# Improving an antibody Fv against the chaperone NapD, one round at a time

The target is NapD from *Lysobacter*, a small bacterial chaperone that helps mature the periplasmic nitrate reductase; the sequence used may be one domain of it. The binder is an antibody Fv with a heavy chain variable domain (HC) and a light chain variable domain (LC). Residues are numbered sequentially along each chain as shown, not by an antibody scheme.

Target sequence: MTAVAANAELHIASFVVQHRPEAALAMTAKIRESGDMELARAGEFRSIVLCECENQYAILDRIDALRAVPGVLNVALVYHHAEPREALKSPMPVAPALDANDHGVAP

Starting design: VH: QVHLEESGGGLVKPGGSLRLSCVASGFTYPGGGMSWIRQAPGKGLEWLSYIQLIFGIISNADSMKGRFTISRDNARSSLYLQVHSLRVEDTAVYYCARRTFKTPDGPSIRYHWGQGTLVTVSS VL: QSALTQPPSASGTPGQRVTISCSGSSSNVGIVLVHWYQQLPGTAPKLLIYSYNKRPSGVPDRFSGSRSGTSASLAISGLRSEDEADYYCAAEGYKDSPMVFGTGTKVTVL

Predicted starting complex, target first:
Amino acid sequence: MTAVAANAELHIASFVVQHRPEAALAMTAKIRESGDMELARAGEFRSIVLCECENQYAILDRIDALRAVPGVLNVALVYHHAEPREALKSPMPVAPALDANDHGVAP
Amino acid sequence: QVHLEESGGGLVKPGGSLRLSCVASGFTYPGGGMSWIRQAPGKGLEWLSYIQLIFGIISNADSMKGRFTISRDNARSSLYLQVHSLRVEDTAVYYCARRTFKTPDGPSIRYHWGQGTLVTVSS
Amino acid sequence: QSALTQPPSASGTPGQRVTISCSGSSSNVGIVLVHWYQQLPGTAPKLLIYSYNKRPSGVPDRFSGSRSGTSASLAISGLRSEDEADYYCAAEGYKDSPMVFGTGTKVTVL
């Protein structure tokens, strides 16, 4: 890592993943192996994936990795927040005002 | 260092209710989630409930559905478990655990655990 | 939720190698990540091995993990008296169950 980039910011993102039902297993395995993604909501055709990465390029790499899973049809970045690491001494951030089971927004 | 401290345990009669609390400090990463996990005396570990801290997405074990309600207060770095209709079989040490997305060792999902709070359900 | 099966106990003398198996009836091990926790008496579980075979900082290299087909294993080489504890495997569940724990193994140092 470059010392400045890796220590400067924390990137939090969510993806809406559209997929065939048979892709769910391979998609879930990819998410768990990454170490920085979480399957937040597993649907039959649409799932919500969360990502906590060191920079925006890592987010793009994770999107590309999910798109490469056979049966994944689309991966849309629907939330992205970058936070200085010094702010991690503050209380936990508050998410946008969405209901607990709906992190999808347009497209 | 992540530090977690549970409280709210104690002696309660069958059919009663308790509210367990967990206060978290020392976070290096704001994302991820928290779980409640329990361990009955002389028994193994049982996952109960999980809440993702930023988005509030909740998962509950099937066996505990309808009796447990997980919630959080991010401004106070606190996690709660409301437990209803307690049974003798619910006697256990209740742990809160913090699941993080990333560590200095590389990409990994980790659980940091509190010391636990004892709930005893007895007549 | 299903439990992962572990032997209830294992034992050895100081310096020996002890292994602990972890298997599921539905074979969850083949498609999920398996972790290992050490629980010393009267304490909370501590992460020992993650993602089958990776060791967090601060865990001695005498602890190792492996995967063979649908089973996972924990090995303790150079057994020491401080290794006497309960050991649990855990799998990150598919879909709605973030974690499934094994039945636990008590390791005794003779």
């Amino acid at each position: 890592m470059t010392a400045v980039a890796a220590n400067a910011e924390l990137h939090i993102a969510s993806f809406v993943v559209q997929h065939r039902p048979e892709a769910a297993l391979a998609m879930t395995a990819k998410i768990r192996e990454s170490g920085d993604m979480e399957l937040a909501r597993a649907g039959e055709f649409r799932s919500i994936v969360l990502c906590e990465c060191e920079n925006q390029y890592a987010i793009l790499d994770r999107i590309d990795a999910l798109r490469a899973v056979p049966g994944v049809l689309n991966v849309a970045l629907v939330y992205h927040h970058a936070e200085p690491r010094e702010a991690l001494k503050s209380p936990m951030p508050v998410a946008p005002a969405l209901d607990a089971n709906d992190h999808g927004v347009a497209p | 260092q992540v530090h977690l401290e549970e409280s709210g345990g104690g002696l309660v009669k069958p059919g009663g209710s308790l509210r367990l609390s967990c206060v978290a400090s020392g976070f290096t990463y704001p994302g991820g989630g928290m779980s409640w996990i329990r361990q009955a005396p002389g028994k193994g570990l049982e996952w109960l409930s999980y809440i993702q801290l930023i988005f509030g997405i909740i998962s509950n074990a099937d066996s505990m559905k309808g009796r447990f309600t997980i919630s959080r207060d991010n401004a106070r770095s606190s996690l709660y478990l409301q437990v209803h209709s307690l049974r003798v079989e619910d006697t256990a040490v209740y742990y809160c655990a913090r699941r993080t997305f990333k560590t200095p060792d590389g990409p990994s999902i980790r659980y940091h655990w509190g010391q636990g709070t004892l709930v005893t359900v007895s007549s | 939720q299903s439990a992962l099966t572990q032997p209830p106990s294992a034992s050895g003398t100081p310096g020996q190698r002890v292994t602990i198996s972890c298997s599921g009836s539905s074979s969850n091990v083949g498609i999920v990540l398996v972790h290992w926790y050490q629980q010393l008496p009267g304490t909370a579980p501590k992460l020992l091995i993650y993602s089958y075979n990776k060791r967090p900082s601060g865990v001695p290299d005498r602890f190792s993990g492996s995967r063979s087909g649908t089973s996972a294993s924990l090995a303790i080489s150079g057994l020491r008296s401080e290794d006497e504890a309960d050991y649990y495997c855990a799998a990150e569940g598919y879909k709605d169950s973030p974690m499934v724990f094994g039945t636990g193994t008590k390791v005794t140092v003779l």

In the starting model, HC lay across the target's strands. HC Phe55 covered a nonpolar patch at target Ser14, Leu50, Tyr79 and Ala95, with HC Ile54 paired backbone to backbone with target Ala95 and HC Ile57 on target Ala40. HC Tyr50 and HC Arg99 both engaged target Glu38, the first by a hydrogen bond and the second by a salt bridge. LC gathered around target Arg32, where LC Glu92 supplied the opposite charge, while LC Tyr94 rested on target Ala24, Leu25 and Thr28.

Everything here, structures and outcomes alike, was computed from predicted complexes judged at the interface; nothing was measured. Each round tested substitutions on the working design, meaning the best one so far.

## Round 1: HC Tyr29 and HC Gln52

The substitutions were HC tyrosine 29 to arginine and HC glutamine 52 to threonine. The modelled interaction got stronger, and both were carried forward. Tyr29 had only grazed target Leu88 and Met92. Arg29 lay against target Leu10 and Glu52 and formed a salt bridge with Glu52, though target Arg85, of like charge, was close by. Thr52 kept Gln52's contact with target Leu50. The new charge pairing probably helped, but the two changes were not tested apart.

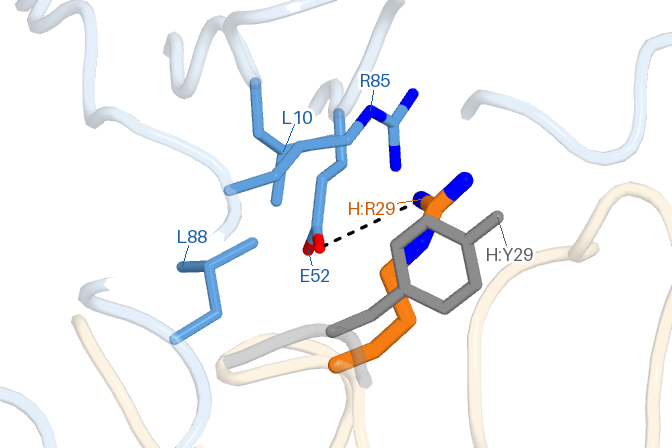
Close-up of HC tyrosine 29 to arginine, with the old side chain in gray, the new one in orange and target Leu10, Glu52, Arg85 and Leu88 in blue. Throughout, dashed lines are the polar contacts of just the one model drawn; some don't hold up in repeat predictions, and the text doesn't count them.

## Round 2: HC Phe55, HC Ile57 and LC Gly30

This round combined HC phenylalanine 55 to methionine, HC isoleucine 57 to phenylalanine and LC glycine 30 to aspartate. The modelled interaction became much weaker, so the working design stood. In it, Phe55 covered target Ile12, Ser14, Leu50, Tyr79, Ala95 and Leu98, and Ile57 touched target Ala40, Arg41 and Ile48. LC Gly30 only brushed target Leu25. The variant's placement could not be predicted with confidence, so there are no new contacts to explain the drop.

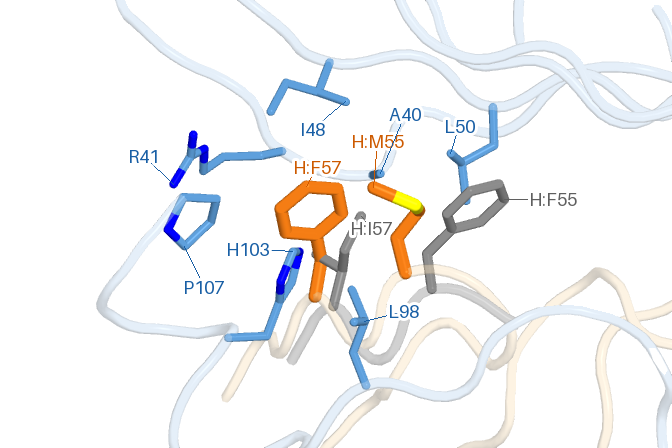
Close-up of HC phenylalanine 55 to methionine and HC isoleucine 57 to phenylalanine, with target Ala40, Arg41, Ile48, Leu50, Leu98, His103 and Pro107.

## Round 3: HC Arg29, HC Thr52 and HC Arg110

Here HC arginine 29 went to tyrosine, HC threonine 52 to glutamine and HC arginine 110 to lysine. The prediction was a weaker interaction, and the working design was kept. Tyr29 lost the salt bridge with target Glu52 and only skimmed target Leu88. Position 52 still touched target Leu50, and position 110 had no steady contact either way. The binder also shifted, losing the backbone pairing of HC Ile54 with target Ala95 while HC Lys102 gained a salt bridge with target Glu54. Since tyrosine carries no charge to pair with Glu52, the result agrees with round 1.

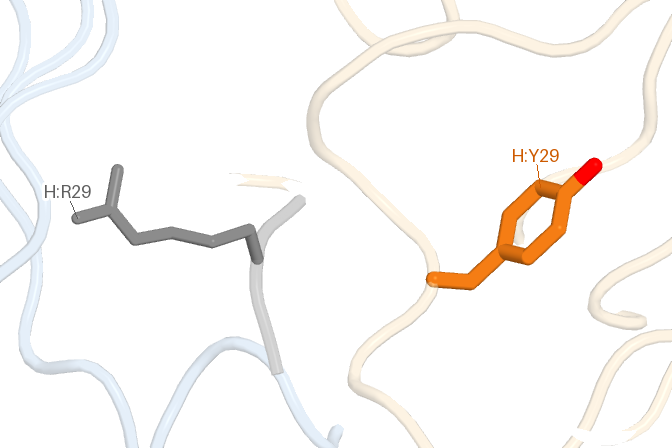
Close-up of HC arginine 29 to tyrosine, the old binder laid onto the new pose, with no target residue close enough to be drawn.

## Round 4: HC Pro30 and HC Ser108

The pair was HC proline 30 to isoleucine and HC serine 108 to threonine. Modelled binding weakened greatly, and neither change was kept. Pro30 had touched target Leu10, Glu52, Leu88 and Met92; Ile30 held only the last two. HC Arg29 came off target Leu10, and HC Ile54 lost its backbone pairing with target Ala95. Position 108 made no steady contact before or after. Both residues at position 30 are nonpolar, so side-chain character alone does not account for so large a fall.

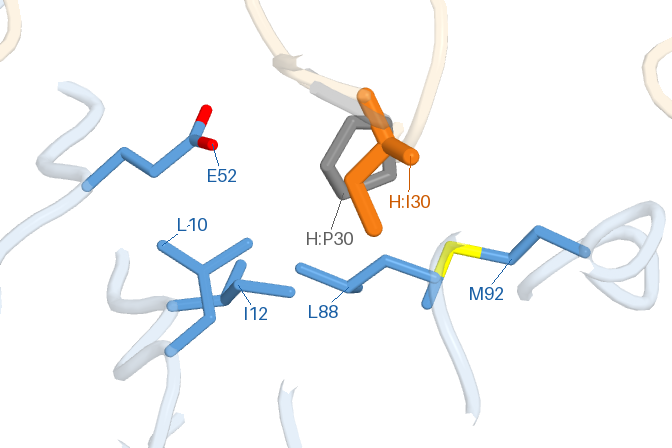
Close-up of HC proline 30 to isoleucine, with target Leu10, Ile12, Glu52, Leu88 and Met92.

## Round 5: HC Pro30 and LC Lys95

HC proline 30 to isoleucine was tried again, now with LC lysine 95 to leucine. The interaction was again predicted to be weaker, and the working design did not change. Ile30 now reached target Ile12, Leu88 and Met92, and its backbone hydrogen-bonded to target Glu52. LC Leu95 made only marginal contact with target Ala42. Elsewhere, backbone bonds from HC Ile54 to target Ala95 and from HC Ile58 to target Arg41 disappeared. Those losses may outweigh the local gains, though the contacts do not settle it.

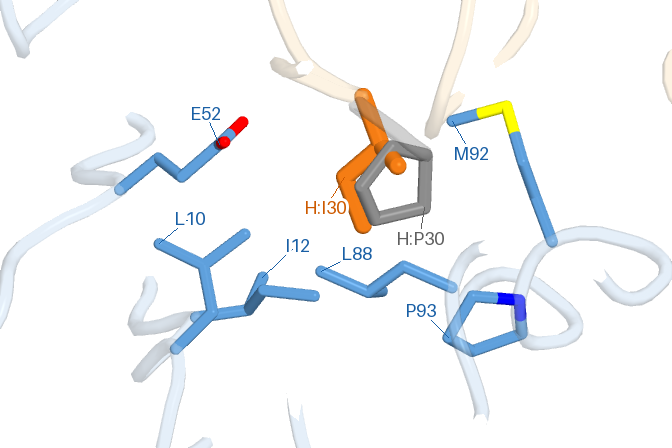
Close-up of HC proline 30 to isoleucine, with target Leu10, Ile12, Glu52, Leu88, Met92 and Pro93.

## Round 6: HC Pro30 and HC Phe55

This round joined HC proline 30 to isoleucine with HC phenylalanine 55 to methionine. The modelled interaction came out weaker, leaving the working design in place. Met55 kept target Leu50 and Leu98 but gave up Ile12, Ser14, Tyr79 and Ala95. Ile30 touched target Leu10 and Leu88, with a backbone hydrogen bond to target Glu52. The pose shifted, and HC Tyr50 no longer lay against target Glu38. Methionine lacks phenylalanine's broad aromatic face, which may explain the thinner coverage at position 55.

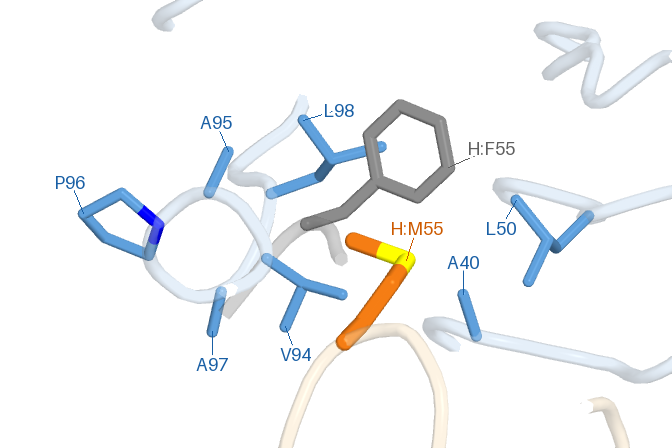
Close-up of HC phenylalanine 55 to methionine, with target Ala40, Leu50, Val94, Ala95, Pro96, Ala97 and Leu98.

## Round 7: HC Phe55 and LC Asp96

HC phenylalanine 55 to methionine returned, this time beside LC aspartate 96 to glycine. The predicted interaction was far weaker, and the working design remained as it was. Phe55 had its wide nonpolar footprint to lose, whereas LC Asp96 had no steady contact with the target. As in round 2, the model gave no dependable placement, so the size of the drop cannot be traced to particular contacts.

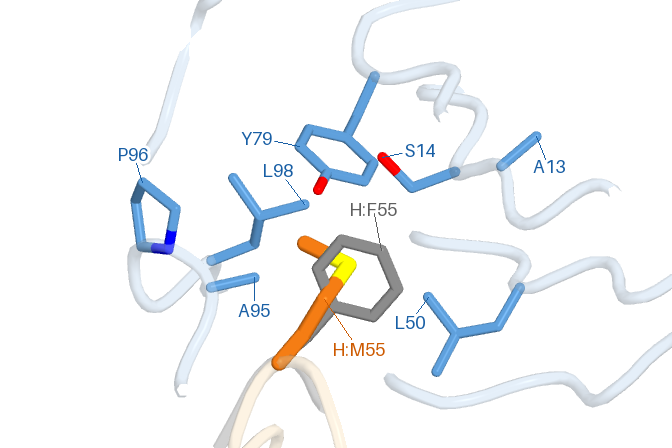
Close-up of HC phenylalanine 55 to methionine, the variant laid onto the earlier design's pose, with target Ala13, Ser14, Leu50, Tyr79, Ala95, Pro96 and Leu98.

## Round 8: HC Phe27, HC Tyr50 and LC Leu33

Three substitutions came together: HC phenylalanine 27 to tyrosine, HC tyrosine 50 to aspartate and LC leucine 33 to arginine. They made the modelled interaction much weaker and were dropped. HC Tyr27 gained contact with target Leu88 and Lys89. HC Asp50, however, lost both the hydrogen bond and the packing that Tyr50 had with target Glu38. LC Arg33 replaced Leu33's packing on target Arg32 with a hydrogen bond to that residue's backbone. Both new charges faced like charges on the target, a likely handicap.

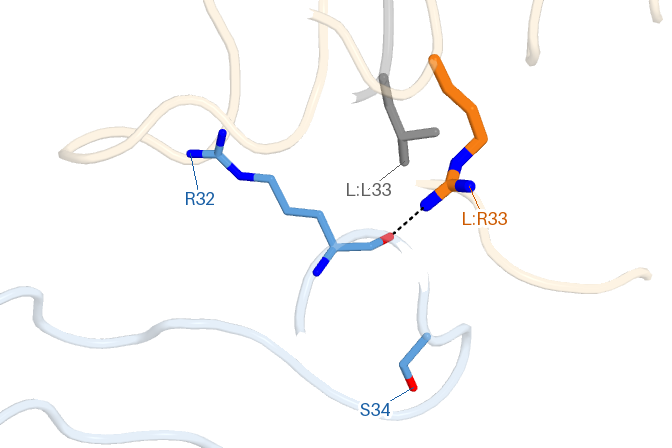
Close-up of LC leucine 33 to arginine, with target Arg32 and Ser34.

## Round 9: HC Arg29, HC Ile57 and LC Gly93

The changes were HC arginine 29 to lysine, HC isoleucine 57 to leucine and LC glycine 93 to leucine. Modelled binding fell sharply, and the working design carried on. Lys29 still touched target Glu52 but lost the salt bridge and the contact with target Leu10. Leu57 kept target Arg41 but not Ala40 or Ile48. LC Leu93 preserved the backbone hydrogen bond to target Arg32. Lysine has arginine's charge, so charge alone did not secure the pairing here; the pose had also shifted, which blurs the cause.

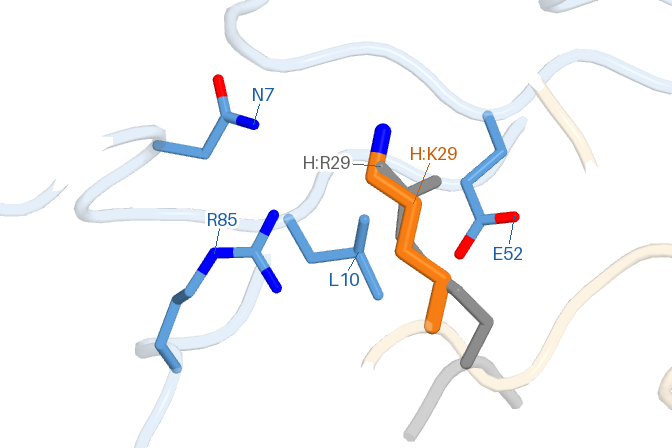
Close-up of HC arginine 29 to lysine, with target Asn7, Leu10, Glu52 and Arg85.

## Round 10: HC Phe55 and HC Ile57

This was round 2 without its light chain change: HC phenylalanine 55 to methionine and HC isoleucine 57 to phenylalanine. The modelled interaction was again much weaker, and the working design held. LC Asp30 was therefore not needed for the poor result in round 2. Again no reliable placement emerged, so the contacts cannot say which of the two heavy chain changes did the harm.

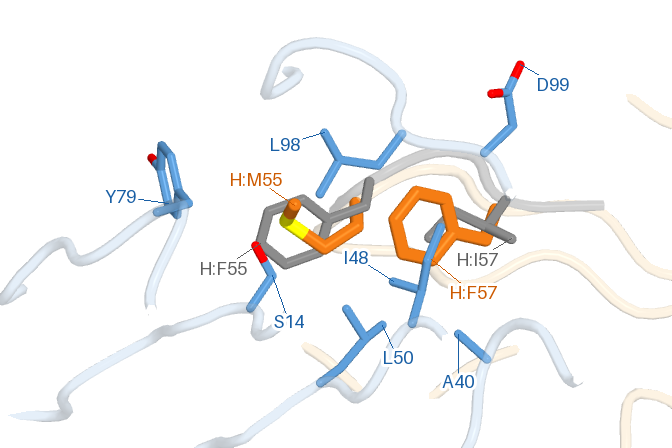
Close-up of HC phenylalanine 55 to methionine and HC isoleucine 57 to phenylalanine, the variant laid onto the earlier design's pose, with target Ser14, Ala40, Ile48, Leu50, Tyr79, Leu98 and Asp99.

## Round 11: HC Ile57 and LC Gly30

HC isoleucine 57 to phenylalanine was tested with HC Phe55 left in place, alongside LC glycine 30 to isoleucine. The modelled interaction grew stronger, and both became part of the working design. Phe57 kept target Ala40, Arg41 and Ile48 and added Leu50, Ala100 and His103. LC Ile30 settled on target Leu25, which glycine had hardly reached. The backbone pairing of HC Ile54 with target Ala95 was lost. Greater nonpolar coverage at both positions is a plausible reason for the gain, but its shares are unknown.

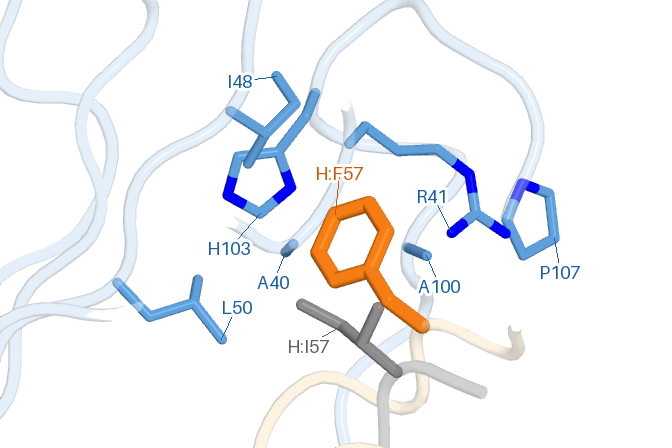
Close-up of HC isoleucine 57 to phenylalanine, with target Ala40, Arg41, Ile48, Leu50, Ala100, His103 and Pro107.

## Round 12: HC Pro30, HC Met34 and HC Phe55

This round brought HC proline 30 to isoleucine, HC methionine 34 to isoleucine and HC phenylalanine 55 to methionine. The modelled interaction strengthened, and all three were carried forward. Ile30 touched target Leu10, Pro93 and Val94, with a backbone hydrogen bond to target Glu52. Ile34 reached target Met92, which Met34 had not. Met55 gave up target Ile12 and Leu50 but gained His103. HC Arg29 added a salt bridge with target Asp36. Two of these changes had failed in earlier company, so the benefit probably depends on the surrounding residues.

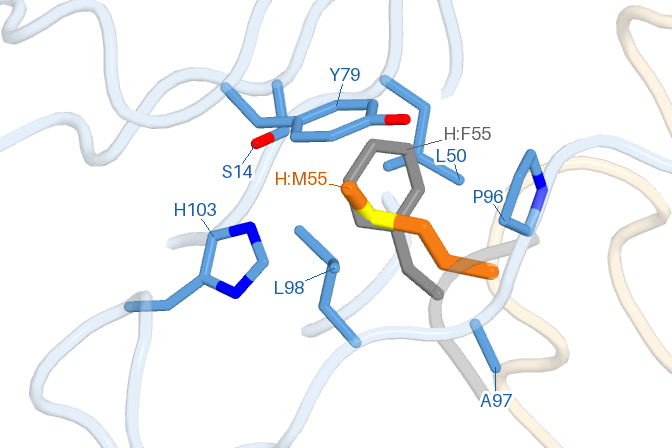
Close-up of HC phenylalanine 55 to methionine, with target Ser14, Leu50, Tyr79, Pro96, Ala97, Leu98 and His103.

## Round 13: HC Phe57 and HC Phe101

The substitutions were HC phenylalanine 57 to arginine and HC phenylalanine 101 to methionine. The modelled interaction weakened drastically, and neither was kept. The binder took up a different pose. Arg57 replaced a broad set of contacts with one side-chain hydrogen bond to the backbone of target Ala40. Met101 lost everything Phe101 had touched: target Gly35, Asp36, Met37, Glu38 and Glu52. A charged side chain is a poor stand-in for an aromatic one on a largely nonpolar patch, which may be part of the reason.

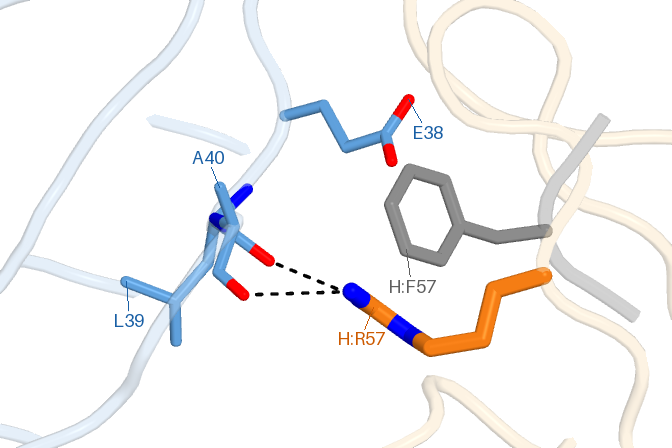
Close-up of HC phenylalanine 57 to arginine, the old binder laid onto the new pose, with target Glu38, Leu39 and Ala40.

## Round 14: HC Arg99 and LC Glu92

HC arginine 99 went to glycine and LC glutamate 92 to aspartate. Predicted binding dropped steeply, and the working design was retained. Gly99 could not replace Arg99's salt bridge with target Glu38. LC Asp92 still touched target Arg32 but no longer formed a salt bridge, perhaps because its side chain is shorter. The pose shifted too: HC Ile34 left target Met92, while LC Lys54 gained a salt bridge with target Glu33.

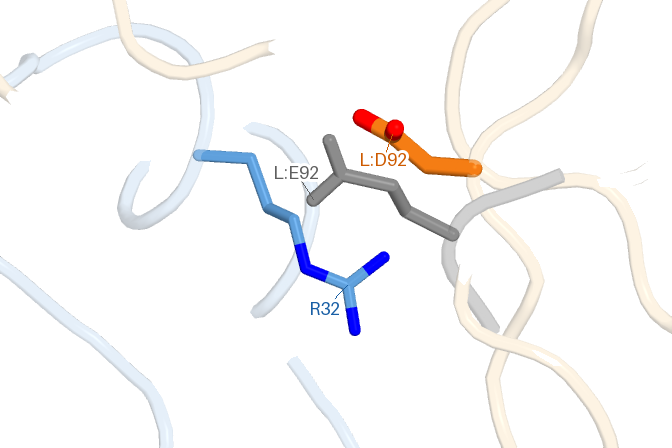
Close-up of LC glutamate 92 to aspartate, with target Arg32.

## Round 15: HC Ile34 and LC Glu92

The final pair was HC isoleucine 34 to glutamine and LC glutamate 92 to isoleucine. The modelled interaction became far weaker, and the working design stayed. Ile34 had rested on target Met92, and LC Glu92 had paired with target Arg32. The variant's pose was too uncertain to read contacts from. Still, isoleucine has no charge to offer Arg32, which may have contributed.

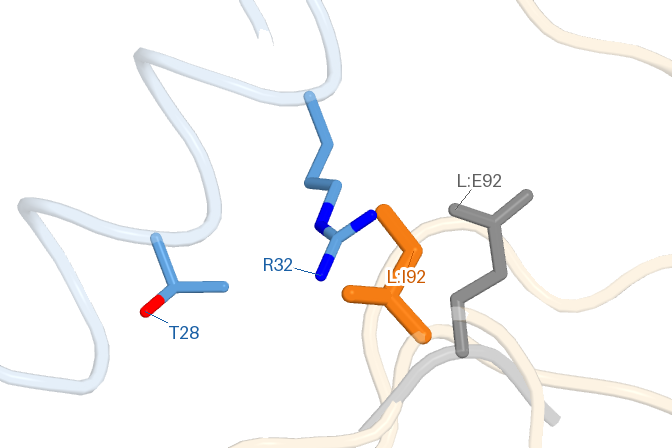
Close-up of LC glutamate 92 to isoleucine, with target Thr28 and Arg32.

## The best design

The best design was the one from round 12. It combined HC Arg29, Ile30, Ile34, Thr52, Met55 and Phe57 with LC Ile30, and its interaction was predicted to be much stronger than the starting design's.

Final design: VH: QVHLEESGGGLVKPGGSLRLSCVASGFTRIGGGISWIRQAPGKGLEWLSYITLIMGFISNADSMKGRFTISRDNARSSLYLQVHSLRVEDTAVYYCARRTFKTPDGPSIRYHWGQGTLVTVSS VL: QSALTQPPSASGTPGQRVTISCSGSSSNVIIVLVHWYQQLPGTAPKLLIYSYNKRPSGVPDRFSGSRSGTSASLAISGLRSEDEADYYCAAEGYKDSPMVFGTGTKVTVL

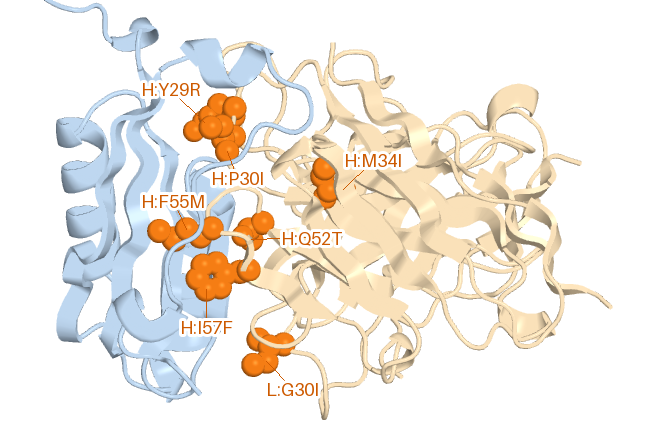
The whole final complex, with the target in pale blue, the binder in pale orange and the side chains that differ from the start as orange spheres.

## What this target wants from a binder

Every round changed at least two residues, so these lessons are what the predictions favor, not proven effects of single substitutions.

The target's acidic residues, Glu38, Glu52 and Asp36, favor positive or hydrogen-bonding partners. HC Arg29 served Glu52 and later Asp36; tyrosine and lysine there came with weaker predictions. HC Arg99 and HC Tyr50 both engaged Glu38, so glycine at 99 and an acid at 50 are best avoided. On the other side, target Arg32 favors LC Glu92. Neither aspartate nor isoleucine kept that salt bridge in a readable model, and placing arginine nearby at LC 33 also accompanied a sharp drop.

The nonpolar patch around target Ala40, Ile48 and Leu50 favors a large aromatic side chain at HC 57. Phenylalanine did well once its neighbors suited it, while leucine and arginine appeared only in weaker variants. HC Phe101 offers similar breadth near target Gly35 to Glu38, and methionine lost that contact. Nonpolar residues also suit HC 34, beside target Met92, and LC 30, beside target Leu25.

HC 30 and HC 55 call for more caution. Isoleucine at 30 and methionine at 55 were in several weaker variants before joining the best one. Both positions favor nonpolar side chains, but which is best seems to depend on the neighbors, so a substitution that fails in one background may deserve another trial after the surroundings change.